Target, a DUF1573 domain-containing protein from Mucilaginibacter terrenus: MKLIICLLLFSMCSCGVQNTPILLYRSKGIPLIVTKQKISLKQGCHVDIVLKNTGLSALRKVFVDVNYYDASGYYIITTRSNIIDCLKPGQIASFATSAIISDTEPISKALVIPGLM

Starting binder, a 121-residue nanobody (VHH): QVQLVESGGGSVQAGGSLRLSCAASGYTSSIFEMAWFRQAPGKGDERVAVINIAYGLTNYADSVKGRFTISQDNAKNTVYLQMNSLKPEDTALYYCASLGLGTDKSDYSNWGQGTQVTVSS

In silico complex, binder last:
């Protein structure tokens, strides 16, 4: 009885693997805002993000990094998106990255950080 | 090309400390992650510590957590492994590896030759 209840509770509480990770964005002072974002857990972890340059100057070699963490807050891996060579004031651009994450390291949080090369 | 050279290995008694260094040279701007691995006689490789260079994020194997500390000195392109409270089971060849940009944690592309650590009881 208790073992069956524990298995059912564990199966019903497999939240780390089946829950959508928290997707956070940190600009690092770069004048980019998020206009669209999506995270998908099919076959690993895939992040799509659309950013707009809200600054007065063109941004060069723009990318985003994604830092992945488990439920305990431990670092798993970092991935880098495609690179946009020039993003003019007011322009938007799409950024995507993906990671192969083992079933033993379920992702709980993903932090998106823009950068310039 | 990235080249990795380890140093700081040696023999110590149980309870002692050692600090390993991994100096990177060549195209070091491509390095995104550095890790320390060890191989004990008759055993497979174990990743004991990892550091993400850009963000300073770290993780450790359970067997060394609380005893080992990975750190970096970007001015010297060097990563350190501070090993405290050493045990005989820490005896192994220790080597470092680097990863440019990871989509899979198994894809380390550059490896050092290693430095021997021997812990006597």
């Amino acid at each position: 009885m208790k073992l069956i209840i524990c298995l059912l509770l564990f199966s019903m509480c497999s939240c780390g693997v089946q829950n959508t990770p928290i997707l956070l964005y940190r600009s690092k002072g770069i004048p980019l805002i998020v206009t669209k974002q999506k995270i998908s857990l099919k076959q690993g972890c895939h992040v799509d993000i659309v950013l707009k340059n809200t600054g007065l100057s063109a941004l060069r070699k723009v990318f985003v990094d994604v830092n992945y963490y488990d439920a305990s807050g431990y670092y798993i891996i970092t991935t880098r998106s495609n690179i946009i060579d020039c993003l003019k004031p007011g322009q938007i651009a799409s950024f995507a990255t993906s990671a192969i994450i083992s079933d033993t390291e379920p992702i709980s949080k993903a932090l998106v950080i823009p950068g310039l090369m | 090309q990235v080249q990795l050279v380890e140093s700081g290995g040696g023999s110590v008694q149980a309870g002692g400390s050692l600090r390993l260094s991994c100096a990177a040279s060549g195209y070091t701007s491509s390095i995104f992650e550095m890790a320390w691995f060890r191989q004990a006689p008759g055993k497979g490789d174990e990743r004991v510590a990892v550091i993400n260079i850009a963000y300073g994020l770290t993780n450790y194997a359970d067997s060394v957590k609380g005893r080992f500390t990975i750190s970096q000195d970007n001015a010297k392109n060097t990563v350190y492994l501070q090993m405290n409270s050493l045990k005989p089971e820490d005896t192994a060849l220790y080597y470092c590896a680097s990863l440019g940009l990871g989509t899979d944690k198994s894809d380390y592309s550059n490896w050092g030759q290693g430095t021997q650590v021997t812990v006597s009881s």

The site lay on the target's strands and adjoining loops, centered on the stretch from Tyr75 to Arg80. At the start, binder Glu33, Asn52 and Asn59 hydrogen-bonded to target Tyr75, binder Tyr55 to target Asp65, and CDR3 reached target residues including Arg80, Ile100 and Glu105. Numbering is sequential along each chain and follows no antibody scheme.

All structures and binding outcomes here were computed, and none was checked by experiment. Each variant was made from the current lead, the best design up to that point.

## Variant 1: T103I

With T103I included, the binder was predicted to fall far short of the starting design. Thr103 in CDR3 had shared a backbone hydrogen bond with target Ile100. Isoleucine can form the same bond in principle, and the variant gave no reliable pose, so the contacts left the loss unexplained.

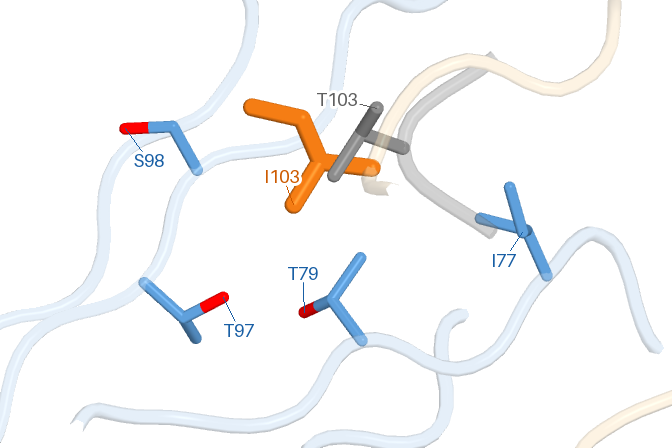
T103I is shown with the old side chain in gray, the new one in orange, and target Ile77, Thr79, Thr97 and Ser98 in blue. Dashes in these pictures mark polar contacts in a single prediction; the text counts only contacts that most of the models share.

## Variant 2: F32L

The predicted effect of F32L on binding was unfavorable. Phe32 in CDR1 had rested against target Thr78. Leucine is smaller and lacks the flat ring, so it may have covered that residue less well, although its placement was uncertain.

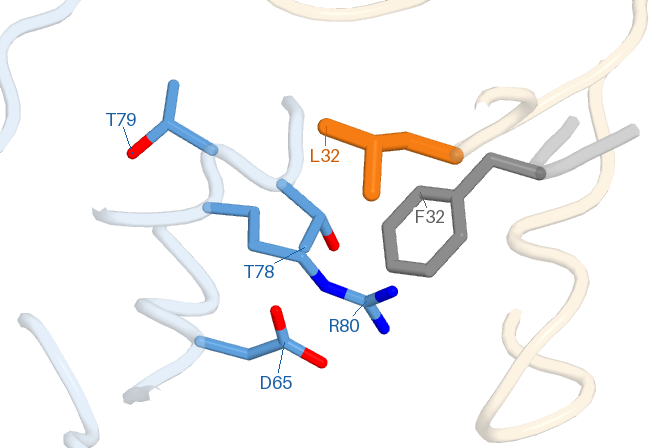
F32L is shown with target Asp65, Thr78, Thr79 and Arg80.

## Variant 3: N52L and Y55F

Judged against the current lead, N52L with Y55F conferred greatly diminished predicted binding. In CDR2, Asn52 had hydrogen-bonded to target Tyr75 and Thr78, and Tyr55 to target Asp65. Both edits removed polar groups, which could explain why no dependable complex emerged, but their effects could not be separated.

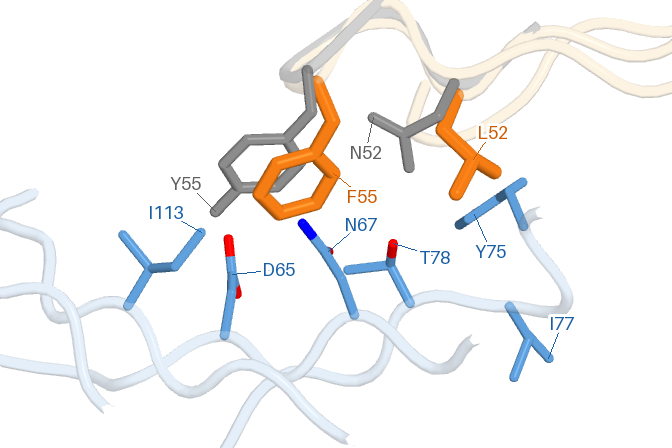
N52L and Y55F are laid onto the earlier pose, near target Asp65, Asn67, Tyr75 and Thr78.

## Variant 4: F32L, N59S and G102K

Together, F32L, N59S and G102K were expected to weaken the complex. Binder Phe32 had contacted target Thr78, Asn59 had bonded to the backbone of target Tyr75, and Gly102 had grazed target residues 77 to 79. The new arrangement was unresolved. The setback resembled that of F32L alone, revealing little about the other two edits.

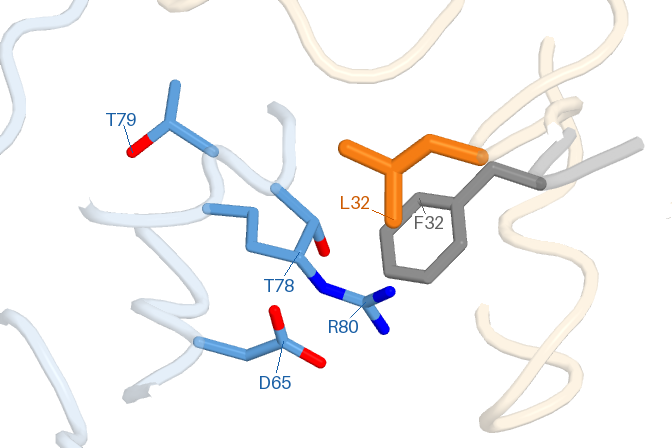
The F32L edit of this variant appears beside target Asp65, Thr78, Thr79 and Arg80.

## Variant 5: N59E

The sequence containing N59E was modelled as binding far more loosely. Asn59 in CDR2 had hydrogen-bonded to the backbone of target Tyr75. Glutamate is longer, charged and unable to donate a side-chain hydrogen bond, so it plausibly broke that link, though no trustworthy structure confirmed this.

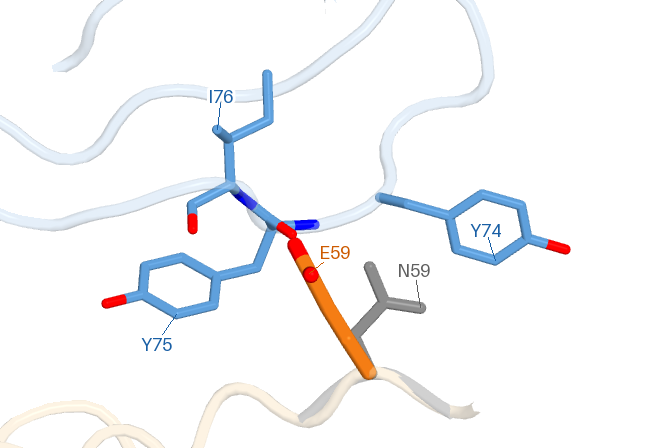
N59E is overlaid on the earlier pose beside target Tyr74, Tyr75 and Ile76.

## Variant 6: Y55D and L101F

Carrying Y55D and L101F, the binder was predicted to underperform the current lead badly. Tyr55 had lain against target Asp65, Asn67 and Ile113, and Leu101 against target Arg80. The variant could not be placed reliably. Trading a ring for a negative charge next to target Asp65 was a likely cost, but the bulkier Phe101 may have contributed.

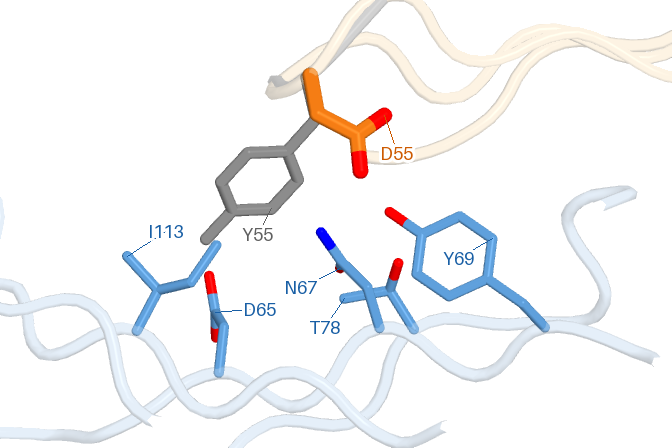
Y55D is laid onto the earlier pose among target Asp65, Asn67, Tyr69, Thr78 and Ile113.

## Variant 7: G102S and T103Y

For G102S with T103Y, the computed effect on binding was strongly unfavorable. Gly102 had only brushed the target, while Thr103 had paired with the backbone of target Ile100. Losing glycine's flexibility or adding a large ring might have distorted CDR3, but no clear pose was available to tell.

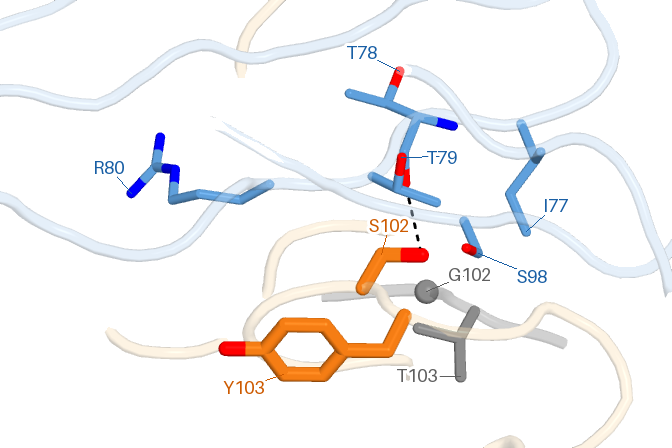
G102S and T103Y are shown with target Ile77, Thr78, Thr79, Arg80 and Ser98.

## Variant 8: L57Y and D104P

Relative to the current lead, L57Y with D104P gave much poorer predicted binding. Leu57 had nestled against target Asn67, Tyr69 and Tyr75, and Asp104 had lightly touched target Ile77 and Ile100. With the pose uncertain, crowding by tyrosine and a backbone constrained by proline were both possible causes. The starting design remained the current lead.

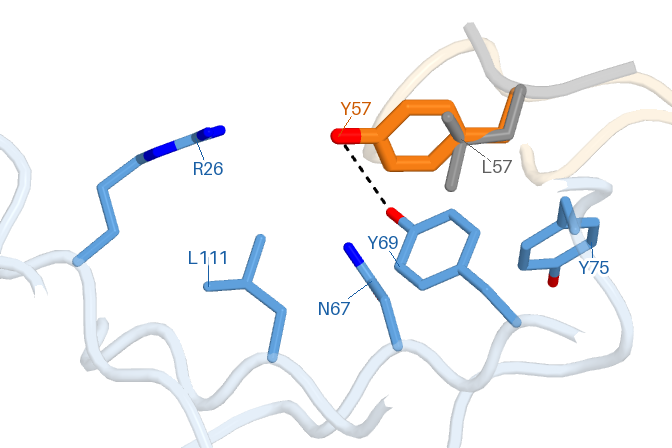
L57Y is shown with target Arg26, Asn67, Tyr69, Tyr75 and Leu111.

## Variant 9: F32L and E33V

The pair F32L and E33V was expected to strengthen the complex, and the variant became the current lead. In CDR1, Leu32 spanned target Thr78, Thr79 and Arg80, where phenylalanine had met only Thr78. Val33 gave up glutamate's hydrogen bond to target Tyr75 and settled against target Ile77 and Thr78.

The pose shifted too. Framework Arg47 gained a hydrogen bond to the backbone of target Ile76 and a salt bridge with target Glu105, and binder Val50 met target Tyr75. Binder Asn52 lost its bond to Tyr75, Leu57 its contact with target Tyr69, and Thr103 its backbone link to target Ile100.

Since F32L alone had been unfavorable, E33V made the difference, probably because a small nonpolar side chain suited target Ile77 better than a charged one. Whether Leu32 helped alongside it was not tested.

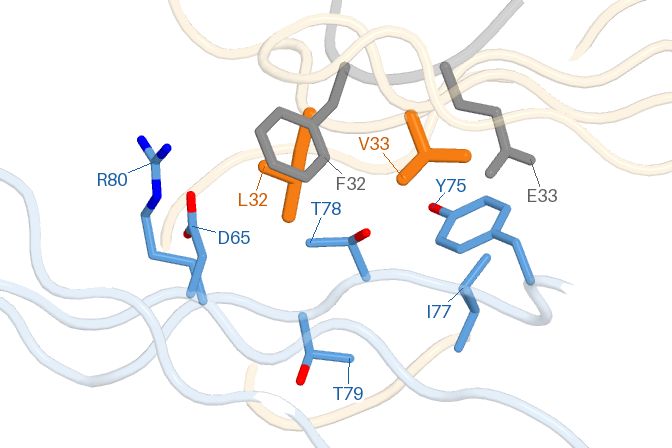
F32L and E33V are shown with target Tyr75, Ile77, Thr78, Thr79 and Arg80.

## Variant 10: V50I

The sequence containing V50I was predicted to bind about as tightly as the current lead, and the edit was not kept. Ile50 in CDR2 retained valine's contact with target Tyr75 and also reached target Ile77. However, binder Val33 lost Ile77 and binder Lys105 lost target Ile100, suggesting that the extra carbon merely redistributed the packing.

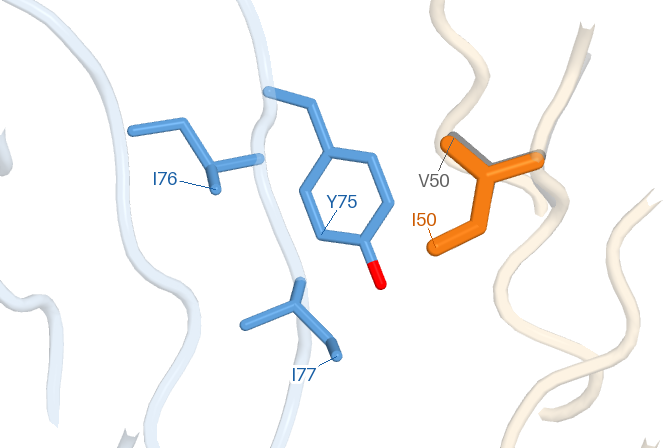
V50I appears beside target Tyr75, Ile76 and Ile77.

## Variant 11: L32W, N52H and L101Y

With L32W, N52H and L101Y included, the binder was expected to trail the current lead by a wide margin. Leu32 had covered target residues 78 to 80, Asn52 had touched target Tyr75 and bonded to Thr78, and Leu101 had leaned on target Arg80. Larger rings may have overcrowded this stretch, but no credible pose emerged and no single edit could be blamed.

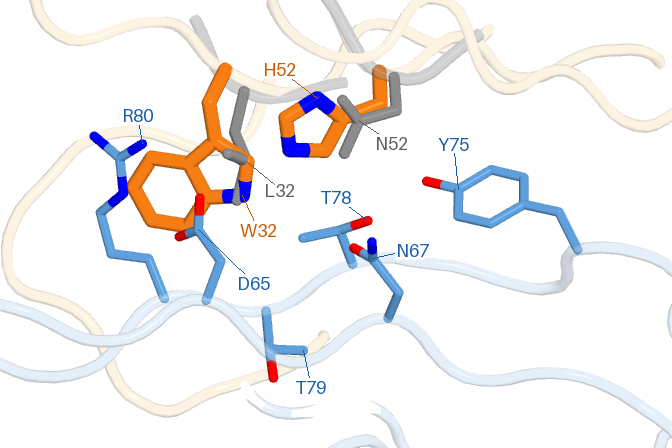
L32W and N52H are shown with target Tyr75, Thr78, Thr79 and Arg80.

## Variant 12: V50F and L99F

The combination of V50F and L99F was highly unfavorable for predicted binding. Val50 had contacted target Tyr75, and Leu99 in CDR3 target Ile77. Both edits kept the positions nonpolar, pointing to size or shape as the problem at one or both, though the new contacts could not be established.

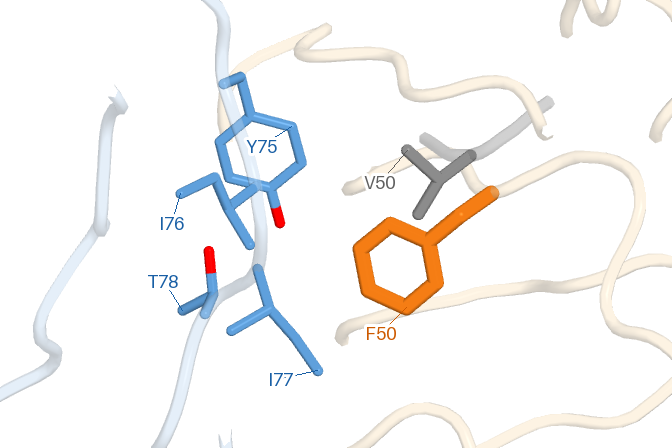
V50F is shown with target Tyr75, Ile76, Ile77 and Thr78.

## Variant 13: N59F and S106M

Judged against the current lead, N59F with S106M sharply reduced modelled binding. Binder Asn59 and Ser106 had hydrogen-bonded to the target backbone at Tyr75 and Ile100, respectively, while touching target Tyr75 and Ile77. Neither replacement offers a comparable polar group, which may be why the binder found no convincing position.

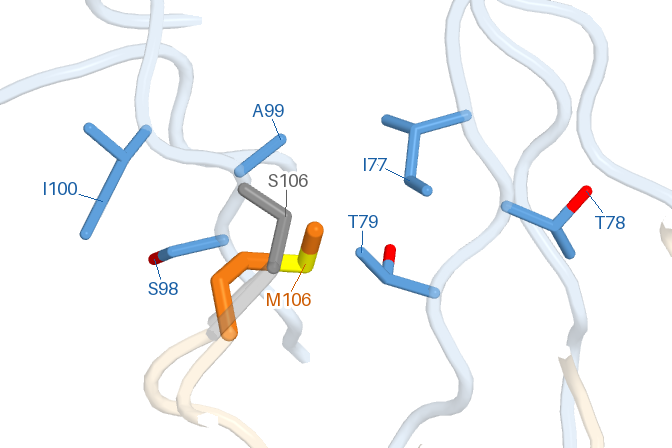
S106M is shown near target Ile77, Ser98, Ala99 and Ile100.

## Variant 14: L57N

L57N was expected to weaken the complex greatly. Leu57 in CDR2 had packed against target Asn67 and Tyr75. Asparagine still touched Tyr75 and now hydrogen-bonded to Asn67, while binder Asp104 lost its backbone bond to target Ser98. The new bond apparently did not repay these changes, perhaps because a polar side chain must shed water to sit where leucine did.

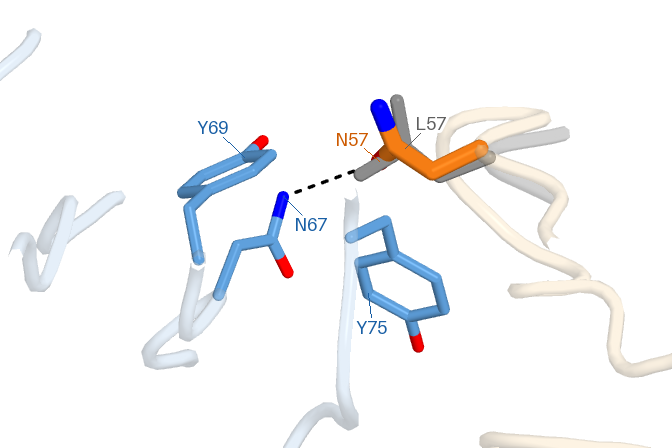
L57N appears beside target Asn67, Tyr69 and Tyr75.

## Variant 15: L57I, N59I and D104T

The sequence containing L57I, N59I and D104T was computed to bind much more loosely. Leu57 and Asn59 had both contacted target Tyr75, and Asp104 had paired with the backbone of target Ser98. All three replacements branch close to the backbone, and Ile59 lacks asparagine's amide. Either feature could have mattered, but the pose was too uncertain to say.

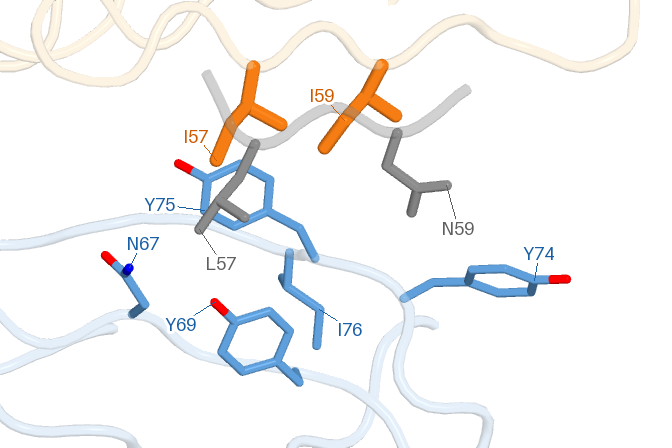
L57I and N59I are shown with target Asn67, Tyr69, Tyr74, Tyr75 and Ile76.

## Variant 16: V33A

With V33A in place, the binder was predicted to perform far below the current lead. Val33 had sat against target Ile77 and Thr78, and the alanine variant had no well-defined pose. Alanine was probably too short to fill that space, suggesting that valine had supplied useful packing beyond simply removing glutamate's charge.

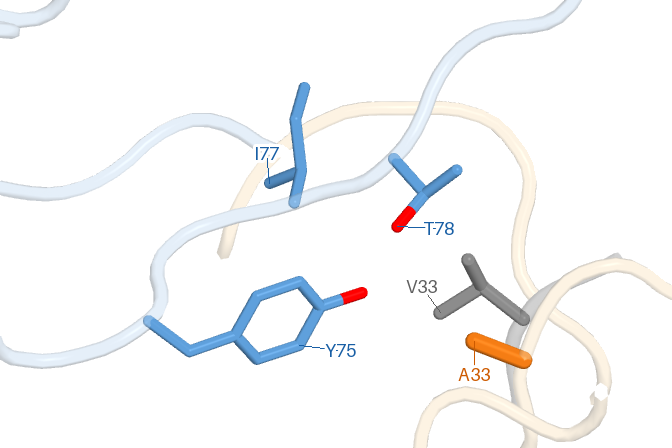
V33A is shown with target Tyr75, Ile77 and Thr78.

## Variant 17: L101T

The predicted effect of L101T on binding was favorable, and it joined F32L and E33V in the current lead. Thr101 in CDR3 contacted target Arg80 just as leucine had, while binder Lys105 lost touch with target Ile100. These contacts did not explain the gain, although a smaller, polar residue may have been better suited to the neighborhood of a charged arginine.

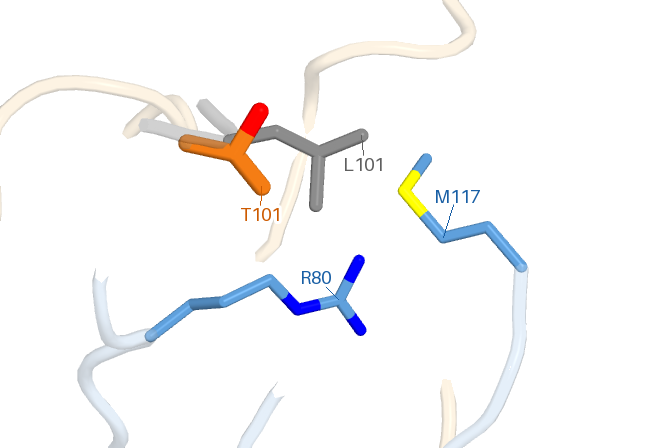
L101T appears beside target Arg80 and Met117.

## Variant 18: A54S, L99E and T103I

Compared with the current lead, A54S, L99E and T103I together conferred improved predicted binding, and all were kept. Ser54 in CDR2 skimmed target Arg80, where alanine had made no lasting contact. Glu99 gave up leucine's packing against target Ile77 and found no steady partner. Ile103 lay against target Ser102 and Glu105, whereas Thr103 had no stable contact in the preceding lead.

That new packing was a plausible contributor, but the edits were not separated. T103I alone had been very unfavorable in the starting design, so its effect seemed to depend on the pose or the accompanying edits.

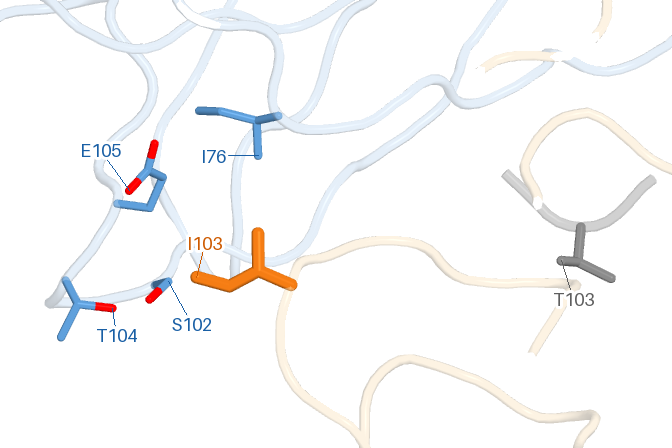
T103I is shown with the old binder laid onto the new pose, near target Ile76, Ser102, Thr104 and Glu105.

## The resulting design

Variant 18 was the best design overall: QVQLVESGGGSVQAGGSLRLSCAASGYTSSILVMAWFRQAPGKGDERVAVINISYGLTNYADSVKGRFTISQDNAKNTVYLQMNSLKPEDTALYYCASEGTGIDKSDYSNWGQGTQVTVSS

It carried F32L, E33V, A54S, L99E, L101T and T103I. Its interface was modelled with confidence, and its predicted binding was far better than that of the start.

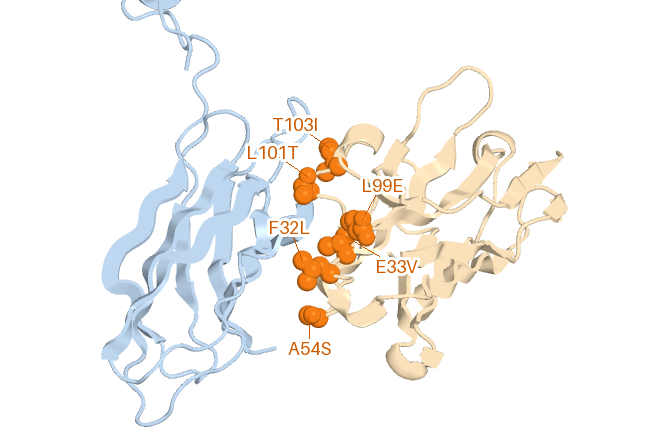
The whole final complex is shown with the target in pale blue, the binder in pale orange, and side chains that differ from the start as orange spheres.

## What this target wants from a binder

The predictions favored compact nonpolar side chains along target residues 75 to 80. The clearest case was binder Val33 against target Ile77 and Thr78, where both glutamate and alanine did worse. Binder position 50 accepted valine or isoleucine against target Tyr75. Leu32 covered target Thr79 and Arg80, but featured in an improvement only alongside Val33.

Around this patch, the favored designs kept their CDR2 contacts. Asn52 hydrogen-bonded to target Thr78, Tyr55 to target Asp65, and Asn59 to the backbone of target Tyr75, while nonpolar Leu57 packed against target Asn67 and Tyr75. Single edits supported the choices at 57 and 59, whereas 52 and 55 were changed only in combinations. Framework Arg47 added a bond to the backbone of target Ile76.

In CDR3, the predictions preferred small, polar threonine to leucine at 101. In the final model, Thr101 touched target Thr79 and paired with the backbone of target Ile100, binder Asp107 also contacted Ile100, and Ile103 reached target Ser102 and Glu105.

The predictions argued against shrinking Val33, putting asparagine at 57 or placing glutamate at 59. Every variant that introduced a new aromatic side chain also fared much worse, although each carried several edits, so added bulk was a warning sign whose individual cost remained unknown.